Client: The target is a zinc D-Ala-D-Ala carboxypeptidase from Bacteroidales, possibly just one domain: MTPNFPLAELLRSPTAQFHSVSNLPGMDELNALMDLAVYLLQPLRNAAGCPVTVTSGYRSPQLNKIVNGAKNSQHMKGQAADCTAPCGADRLLDILQSLNIPFDQAILYRKRNFLHLSYNPSNNRRQIIIKK

The starting nanobody is: QVQLVESGGGLVQAGGSLRLSCAASESISNAYFIGWFRQAPGPEREFVATIVVLLDLVYYRNSVKGRFTISRDNAKNTVYLQMNNMKPEDTAVYYCAASSGFGRIKAEGFDYWGQGTQVTVSS

Predicted structure:
């Protein structure tokens, strides 16, 4: 159960709303979003003890093009979420590492203060990338 | 506890149609997922169709897309599976299933199960 990450938050996109484009996943992407929420996002939120906000979750291919996302973006697979928190993205990364929470990729964007997180049950690389 | 009761199973000729019903003892508007699985002889219940209740989205197993339609009637607490152009491979025990929480669309992600109804498609 993921009380802090309802499906609606993982699909929410003001950009999709503004451009009147659909942001609804297929079944594979929906299942991937559930894995992401259950095994990564909710455990991280519980450990952080503060709200963790998903600013970008699932992106349909059309939405991904509008936001100039990468062609192979894990957001299009339902595998990724960009997150912010009052405690800071660097604190979220520290918690993620210290508690052995599974993840594929964690990208810390320091100036923008958000953490890109992905979960892929067939290939969780635990890759960490730090960007300015 | 939610009780789920399937009906409408039986014998049908290939190419024929059958409509399954699933009556729920409590409101299906409170479920997160509600839908149908099936089990042929073998180890696994396979996904057939589901409704994501809050989003009013429907998903189908690829092999039944275009032939099967899932629907619901909230006033009757009933979910339906209309099965058209049936094939011998559709022969199975069909189960109604529901989940009260966010989880995978797989058998282990569903909390409540009916007892099943046999569907047999003859040549």
């Amino acid at each position: 159960m993921t009380p802090n990450f309802p499906l609606a938050e993982l699909l929410r996109s003001p950009t999709a709303q503004f451009h009147s484009v659909s942001n609804l996943p297929g079944m594979d992407e929906l299942n991937a979003l559930m894995d992401l929420a259950v095994y990564l996002l909710q455990p991280l939120r519980n450990a952080a003890g503060c709200p963790v906000t998903v600013t970008s979750g699932y992106r349909s291919p059309q939405l991904n093009k509008i936001v100039n996302g990468a062609k192979n973006s894990q957001h299009m697979k339902g595998q990724a979420a960009d997150c912010t928190a009052p405690c800071g993205a660097d604190r979220l990364l520290d918690i993620l590492q210290s508690l052995n929470i599974p993840f594929d990729q964690a990208i810390l964007y320091r100036k923008r203060n958000f953490l890109h997180l992905s979960y892929n049950p067939s290939n969780n690389r635990r890759q960490i990338i730090i960007k300015k | 506890q939610v009780q789920l009761v399937e009906s409408g199973g039986g014998l049908v000729q290939a190419g024929g149609s059958l409509r399954l019903s699933c009556a729920a003892s409590e409101s299906i508007s409170n479920a997160y997922f509600i839908g149908w699985f099936r089990q042929a002889p073998g180890p696994e219940r396979e996904f057939v169709a589901t409704i994501v209740v809050l989003l009013d989205l429907v998903y189908y197993r690829n092999s039944v897309k275009g032939r099967f339609t899932i629907s619901r009637d909230n006033a009757k607490n009933t979910v339906y599976l209309q099965m058209n152009n049936m094939k011998p491979e559709d022969t199975a025990v069909y189960y109604c299933a529901a989940s009260s929480g966010f989880g995978r669309i797989k058998a282990e992600g569903f909390d409540y199960w009916g007892q099943g109804t046999q569907v047999t498609v003859s040549s």

Where do they meet?

Consultant: On a largely hydrophobic helical patch of the target, including Leu7, Met27, Leu30 and Met34, flanked by Asp35 and the Leu24–Gly26 loop. Numbering is sequential along each chain, with no antibody scheme. Every structure and outcome here is computed rather than measured.

Client: What about leucine 55 to isoleucine with isoleucine 105 to phenylalanine? In CDR2, Leu55 touches target Leu7. In CDR3, Ile105 contacts target Met27 and Leu30, and its backbone hydrogen-bonds to Asn31.

Consultant: This design underperforms badly in silico. No reliable pose emerges, so contacts cannot explain why. The starting nanobody remains the working design.

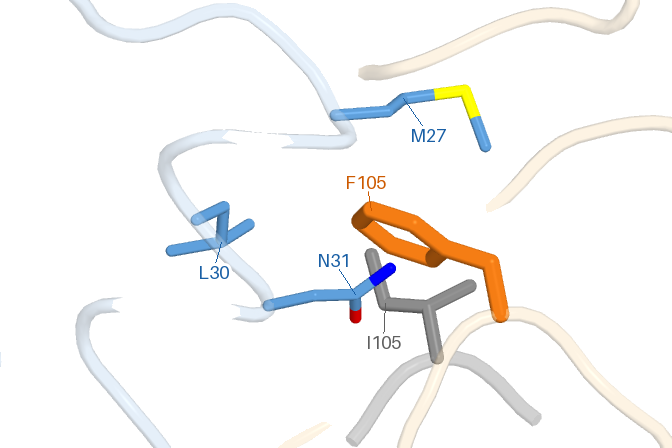
Isoleucine 105 to phenylalanine near target Met27, Leu30 and Asn31, with the old side chain gray, the new orange and target residues blue. The close-ups each come from a single predicted structure, whose polar contacts are dashed; the text follows the consensus of the predictions, so the two can differ.

Client: Suppose leucine 55 to isoleucine comes with phenylalanine 102 to tyrosine. That CDR3 ring rests against target Leu7, Leu10, Met34 and Ala37.

Consultant: It ranks worse, again without a dependable pose. The shared Ile55 is a suspect, but is never tested alone.

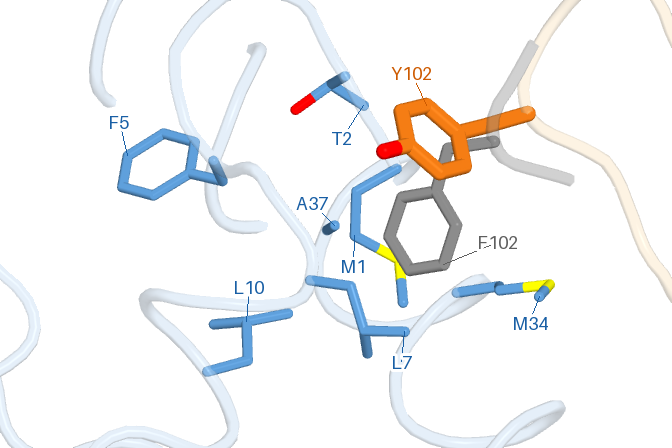
Phenylalanine 102 to tyrosine, with target Leu7, Leu10, Met34 and Ala37.

Client: And phenylalanine 102 to tyrosine with leucine 54 to glutamate? Leu54, in CDR2, has no consistent target contact.

Consultant: The pair is predicted to strengthen binding greatly, and becomes the working design. Glu54 lies against target Pro6 and Leu7 and hydrogen-bonds to the backbone of Leu7 and Ala8. Tyr102 meets target Met1, Thr2, Pro3, Met34 and Val38, while Leu55 gains target Ala8. A carboxylate suits exposed backbone NH groups at the start of a helix, which may anchor CDR2, though the edits share the credit.

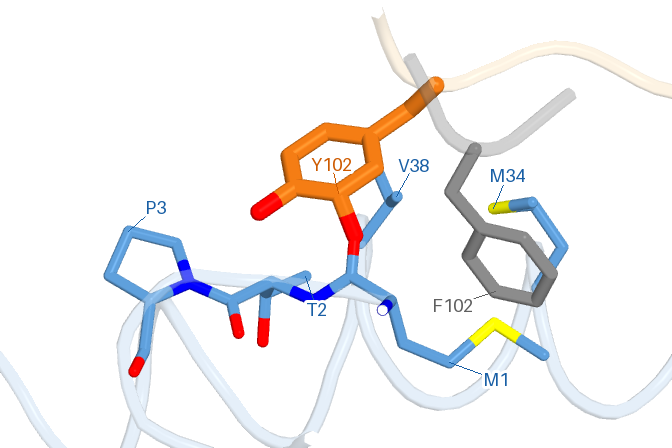
Phenylalanine 102 to tyrosine, with target Met1, Thr2, Pro3, Met34 and Val38.

Client: From there, what about leucine 55 to proline and tyrosine 102 to serine, which alter those contacts with target Leu7, Ala8 and the Met34 area?

Consultant: The predicted effect is negative. Pro55 keeps only target Leu7, Ser102 merely grazes target Met1, Met34 and Val38, and Glu54 loses its hold on target Pro6 and Leu7. Serine is probably too small, and proline may distort the loop.

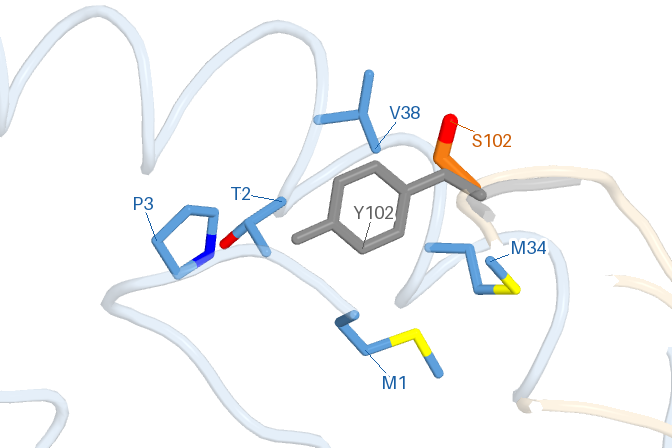
Tyrosine 102 to serine, with target Met1, Met34 and Val38.

Client: In CDR1, Tyr32 touches target Met1 and Phe33 touches target Met34. How do tyrosine 32 to arginine and phenylalanine 33 to isoleucine fare?

Consultant: They are expected to hurt. Arg32 finds no lasting partner, though Ile33 still reaches target Met34. Tyr102 trades target Val38 for Leu7, and Leu55 adds target Leu11. Aromatic rings may suit these methionines better.

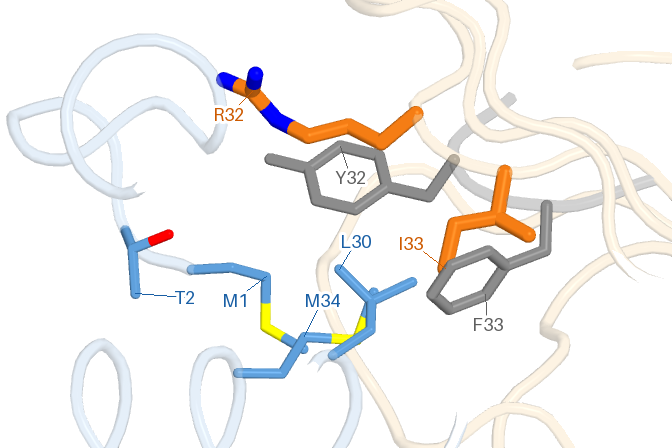
Tyrosine 32 to arginine and phenylalanine 33 to isoleucine, with target Met1 and Met34.

Client: Take tyrosine 59 to leucine with tyrosine 102 to glutamine. Tyr59 in CDR2 spans target Pro25, Gly26, Met27 and Leu30, hydrogen-bonding to Pro25's backbone; Tyr102 covers target Met34 and the N-terminus.

Consultant: That ranks far worse. Leu59 touches only target Gly26 and has no hydroxyl for the bond. Gln102 bonds to target Met1's backbone and keeps Met34, but covers less, and Glu54's grip loosens. Losing both broad rings likely costs too much packing.

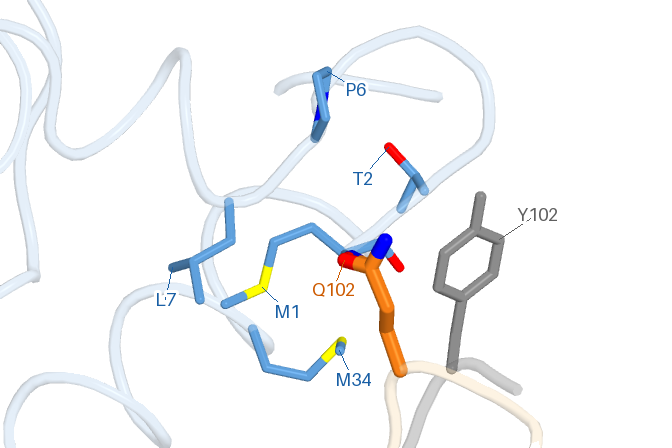
Tyrosine 102 to glutamine, with target Met1, Thr2 and Met34.

Client: What of tyrosine 102 to glutamate and isoleucine 105 to glutamine, the residues on target Met34 and on Met27 and Leu30?

Consultant: Predicted binding weakens sharply, and the nanobody cannot be placed with confidence. Putting polar groups against that greasy surface is a plausible cause.

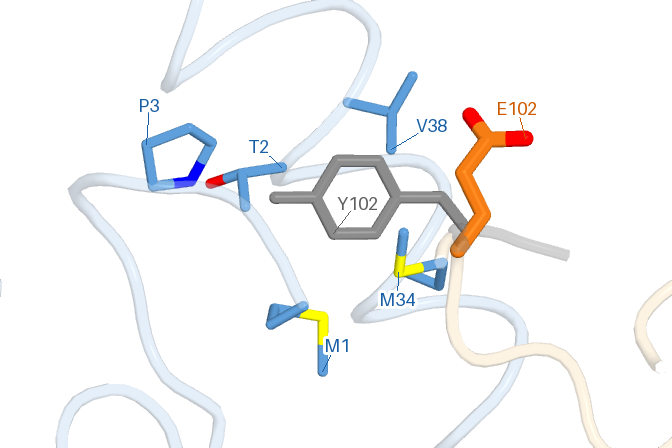
Tyrosine 102 to glutamate, with target Met1, Met34 and Val38.

Client: How about leucine 57 to serine and glycine 103 to isoleucine? Leu57 in CDR2 leans on target Leu24; Gly103 in CDR3 just brushes target Met34.

Consultant: This one underperforms in silico. Ser57 loses target Leu24, and Ile103 still only brushes Met34, despite small gains nearby. The lost hydrophobic contact or a stiffer CDR3 could be responsible.

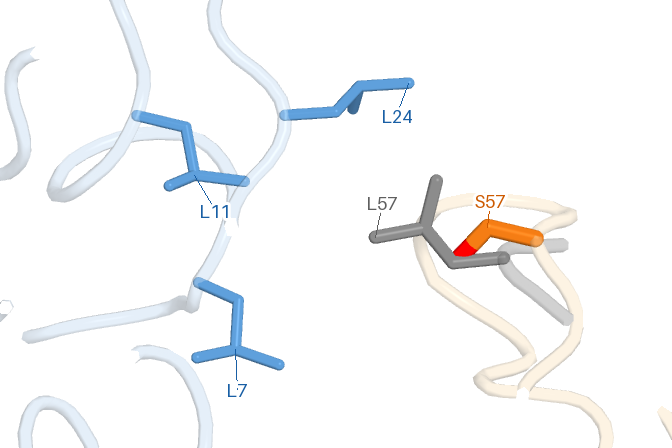
Leucine 57 to serine, with target Leu7, Leu11 and Leu24.

Client: And phenylalanine 33 to asparagine with glutamate 54 to lysine? Phe33 touches target Met34, and Glu54 bonds to the target backbone at Leu7 and Ala8.

Consultant: The predicted effect is strongly negative, with no trustworthy pose. Lysine cannot accept those hydrogen bonds and asparagine offers little to a methionine, so either might contribute.

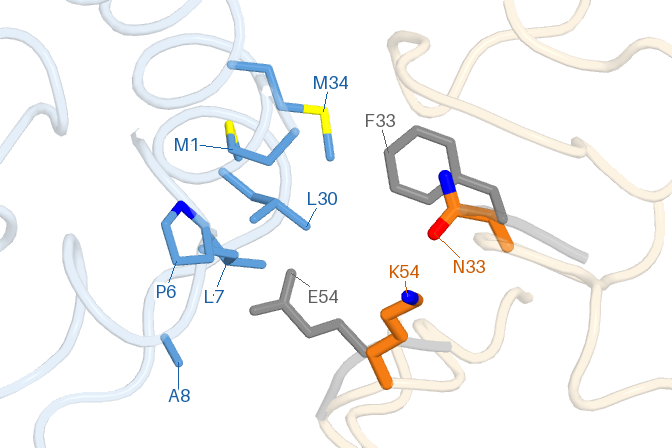
Phenylalanine 33 to asparagine and glutamate 54 to lysine, with target Leu7, Ala8 and Met34.

Client: What happens with phenylalanine 33 to tyrosine and leucine 57 to valine, at the contacts with target Met34 and Leu24?

Consultant: It ranks about the same, so the working design stays. Val57 keeps target Leu24, Tyr33 skims target Leu30 and Met34, and Glu54 loses some packing. Similar side chains seem tolerated here.

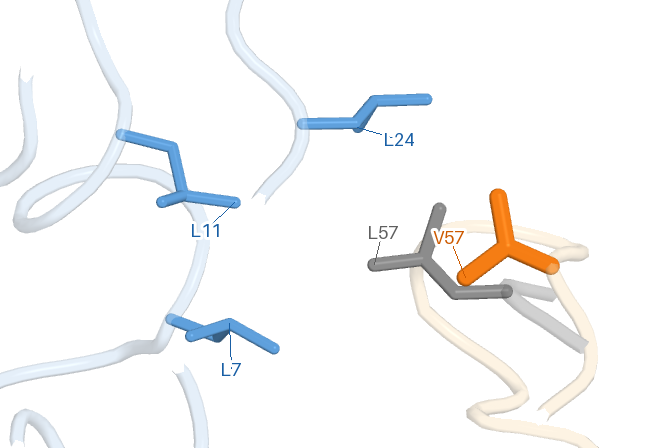
Leucine 57 to valine, with target Leu7, Leu11 and Leu24.

Client: Consider leucine 55 to isoleucine and isoleucine 105 to phenylalanine on this background. Leu55 touches target Leu7 and Ala8; Ile105 retains its original contacts.

Consultant: The pair is expected to hurt. Ile55 loses target Ala8, and Phe105 keeps target Met27 and Leu30 but not the backbone bond to Asn31. Shape apparently matters as well as hydrophobicity.

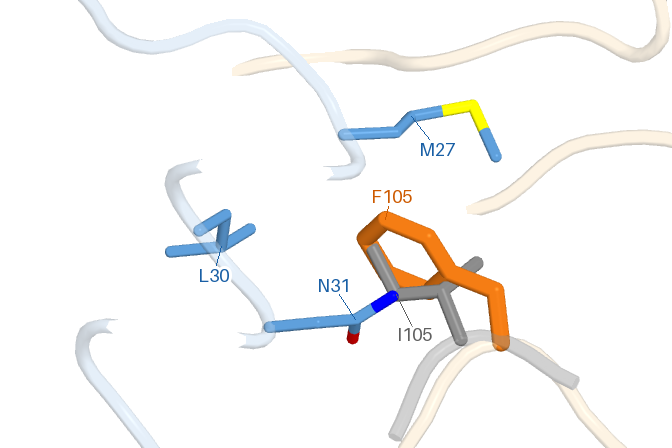
Isoleucine 105 to phenylalanine, with target Met27, Leu30 and Asn31.

Client: What about tyrosine 59 to threonine and arginine 104 to threonine? Tyr59 holds the target's Pro25 loop, while Arg104 in CDR3 touches target Asn31 and forms a salt bridge with Asp35.

Consultant: It ranks much worse, and the nanobody docks differently. Thr59 meets target Ala48 and Cys87, and Thr104 grazes target Pro3 and Asn4. Threonine is presumably too short to replace either anchor.

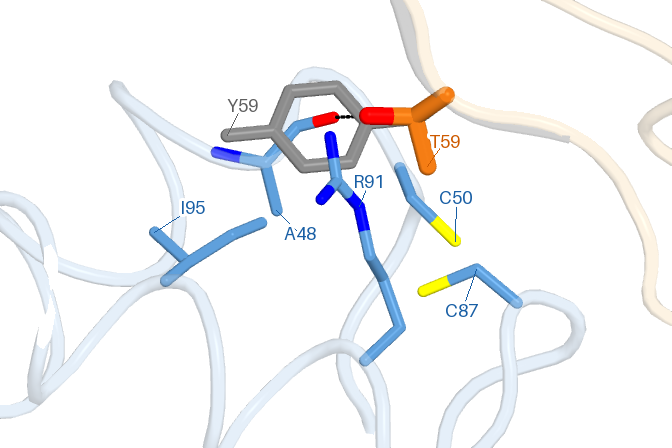
Tyrosine 59 to threonine, with target Ala48 and Cys87.

Client: Suppose tyrosine 32 to lysine accompanies arginine 104 to asparagine, changing the partners of target Met1 and Asp35.

Consultant: That is predicted to weaken binding. Lys32 makes no steady contact, and Asn104 only skims target Asn31 and Met34. The missing salt bridge and ring probably outweigh Ile105's new contact with target Met34.

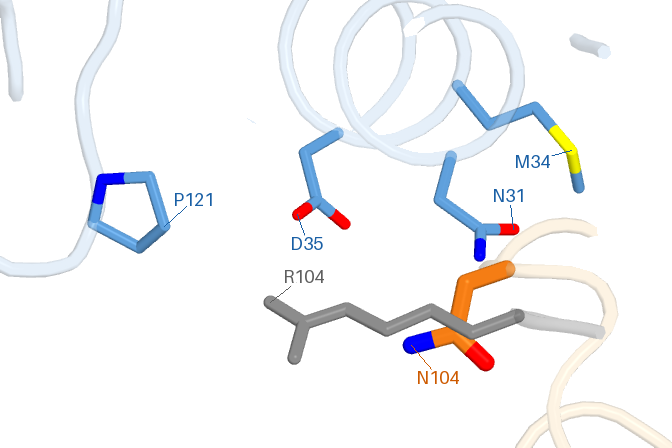
Arginine 104 to asparagine, with target Asn31, Met34 and Asp35.

Client: And tyrosine 32 to phenylalanine with tyrosine 59 to isoleucine, beside target Met1 and the Pro25 loop respectively?

Consultant: The design underperforms heavily in silico. Phe32 keeps target Met1, but Ile59 touches only target Met27, without the hydrogen bond. That points to position 59, where every replacement so far accompanies a large drop.

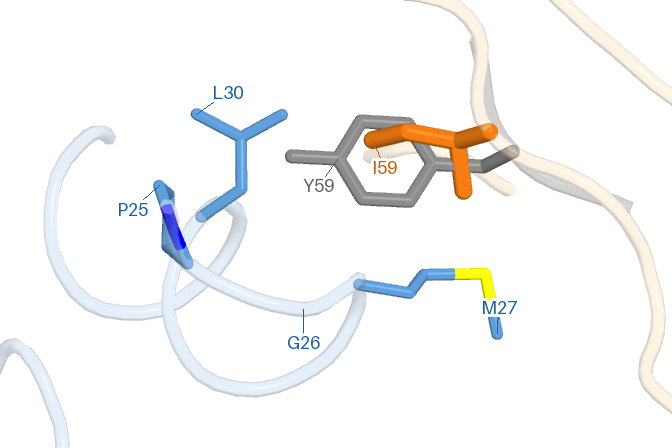
Tyrosine 59 to isoleucine, with target Pro25, Gly26, Met27 and Leu30.

Client: How do glutamate 54 to leucine and glycine 103 to glutamate fare? Glu54 holds target Pro6 through Ala8, and Gly103 brushes target Met34.

Consultant: They are expected to hurt considerably. Leu54 falls out of contact, and Glu103 hardly engages Met34. Tyr102 is still present, which suggests Glu54 matters to the earlier gain, although the new charge at 103 may also cost something.

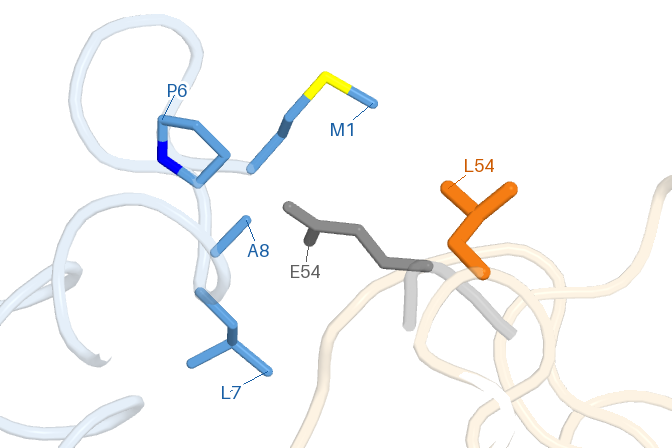
Glutamate 54 to leucine, with target Pro6, Leu7 and Ala8.

Client: What about tyrosine 32 to phenylalanine with valine 53 to isoleucine? Tyr32 touches target Met1; Val53 in CDR2 has no regular target contact.

Consultant: This outperforms the working design in silico and replaces it. Phe32 takes over target Met34 from Phe33, and Tyr102 gains hydrogen bonds to the target backbone at Phe5 and Leu7. Ile53 makes no steady contact, so any contribution is probably indirect. The loops may settle better, but neither edit is isolated.

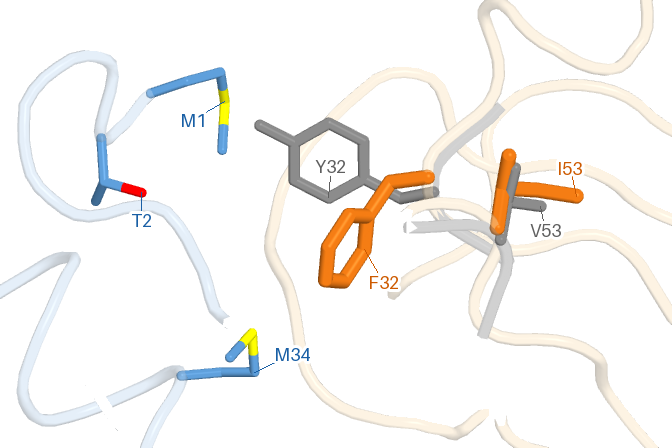
Tyrosine 32 to phenylalanine and valine 53 to isoleucine, with target Met1, Thr2 and Met34.

Client: Which design is best overall?

Consultant: That one, carrying Phe32, Ile53, Glu54 and Tyr102. It ranks far better than the start, with a moderately confident predicted interface: QVQLVESGGGLVQAGGSLRLSCAASESISNAFFIGWFRQAPGPEREFVATIVIELDLVYYRNSVKGRFTISRDNAKNTVYLQMNNMKPEDTAVYYCAASSGYGRIKAEGFDYWGQGTQVTVSS

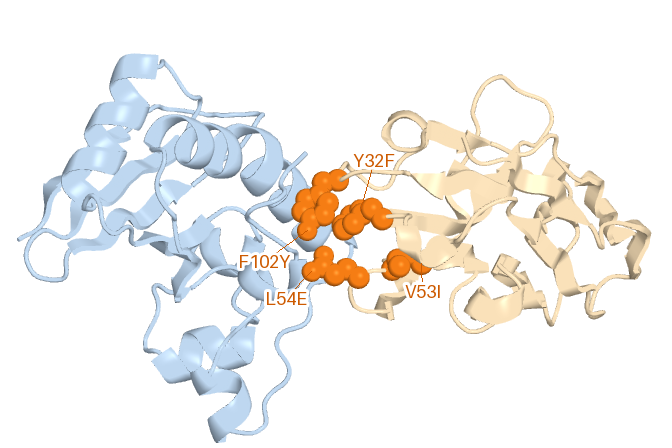
The final complex, target pale blue and binder pale orange, with side chains that differ from the start as orange spheres.

Client: So what does this target want from a binder?

Consultant: The predictions favor glutamate at binder position 54 for the target's Leu7–Ala8 backbone, tyrosine at 59 for its Pro25 loop, tyrosine at 102 between its N-terminus and Met34, and arginine at 104 for its Asp35. Hydrophobic residues complete the interface: Phe32 on target Met34, Leu55 on target Leu7 and Ala8, leucine or valine at 57 on target Leu24, and Ile105 and framework Phe47 on target Met27.

Since the edits come in pairs, the cautions are inferences. The predictions disfavor losing the ring at 59 or 102, the acid at 54 or the salt bridge at 104, along with positive charge at 32, polar residues at 57 or 105, reshaping 55 or 105, and enlarging Gly103.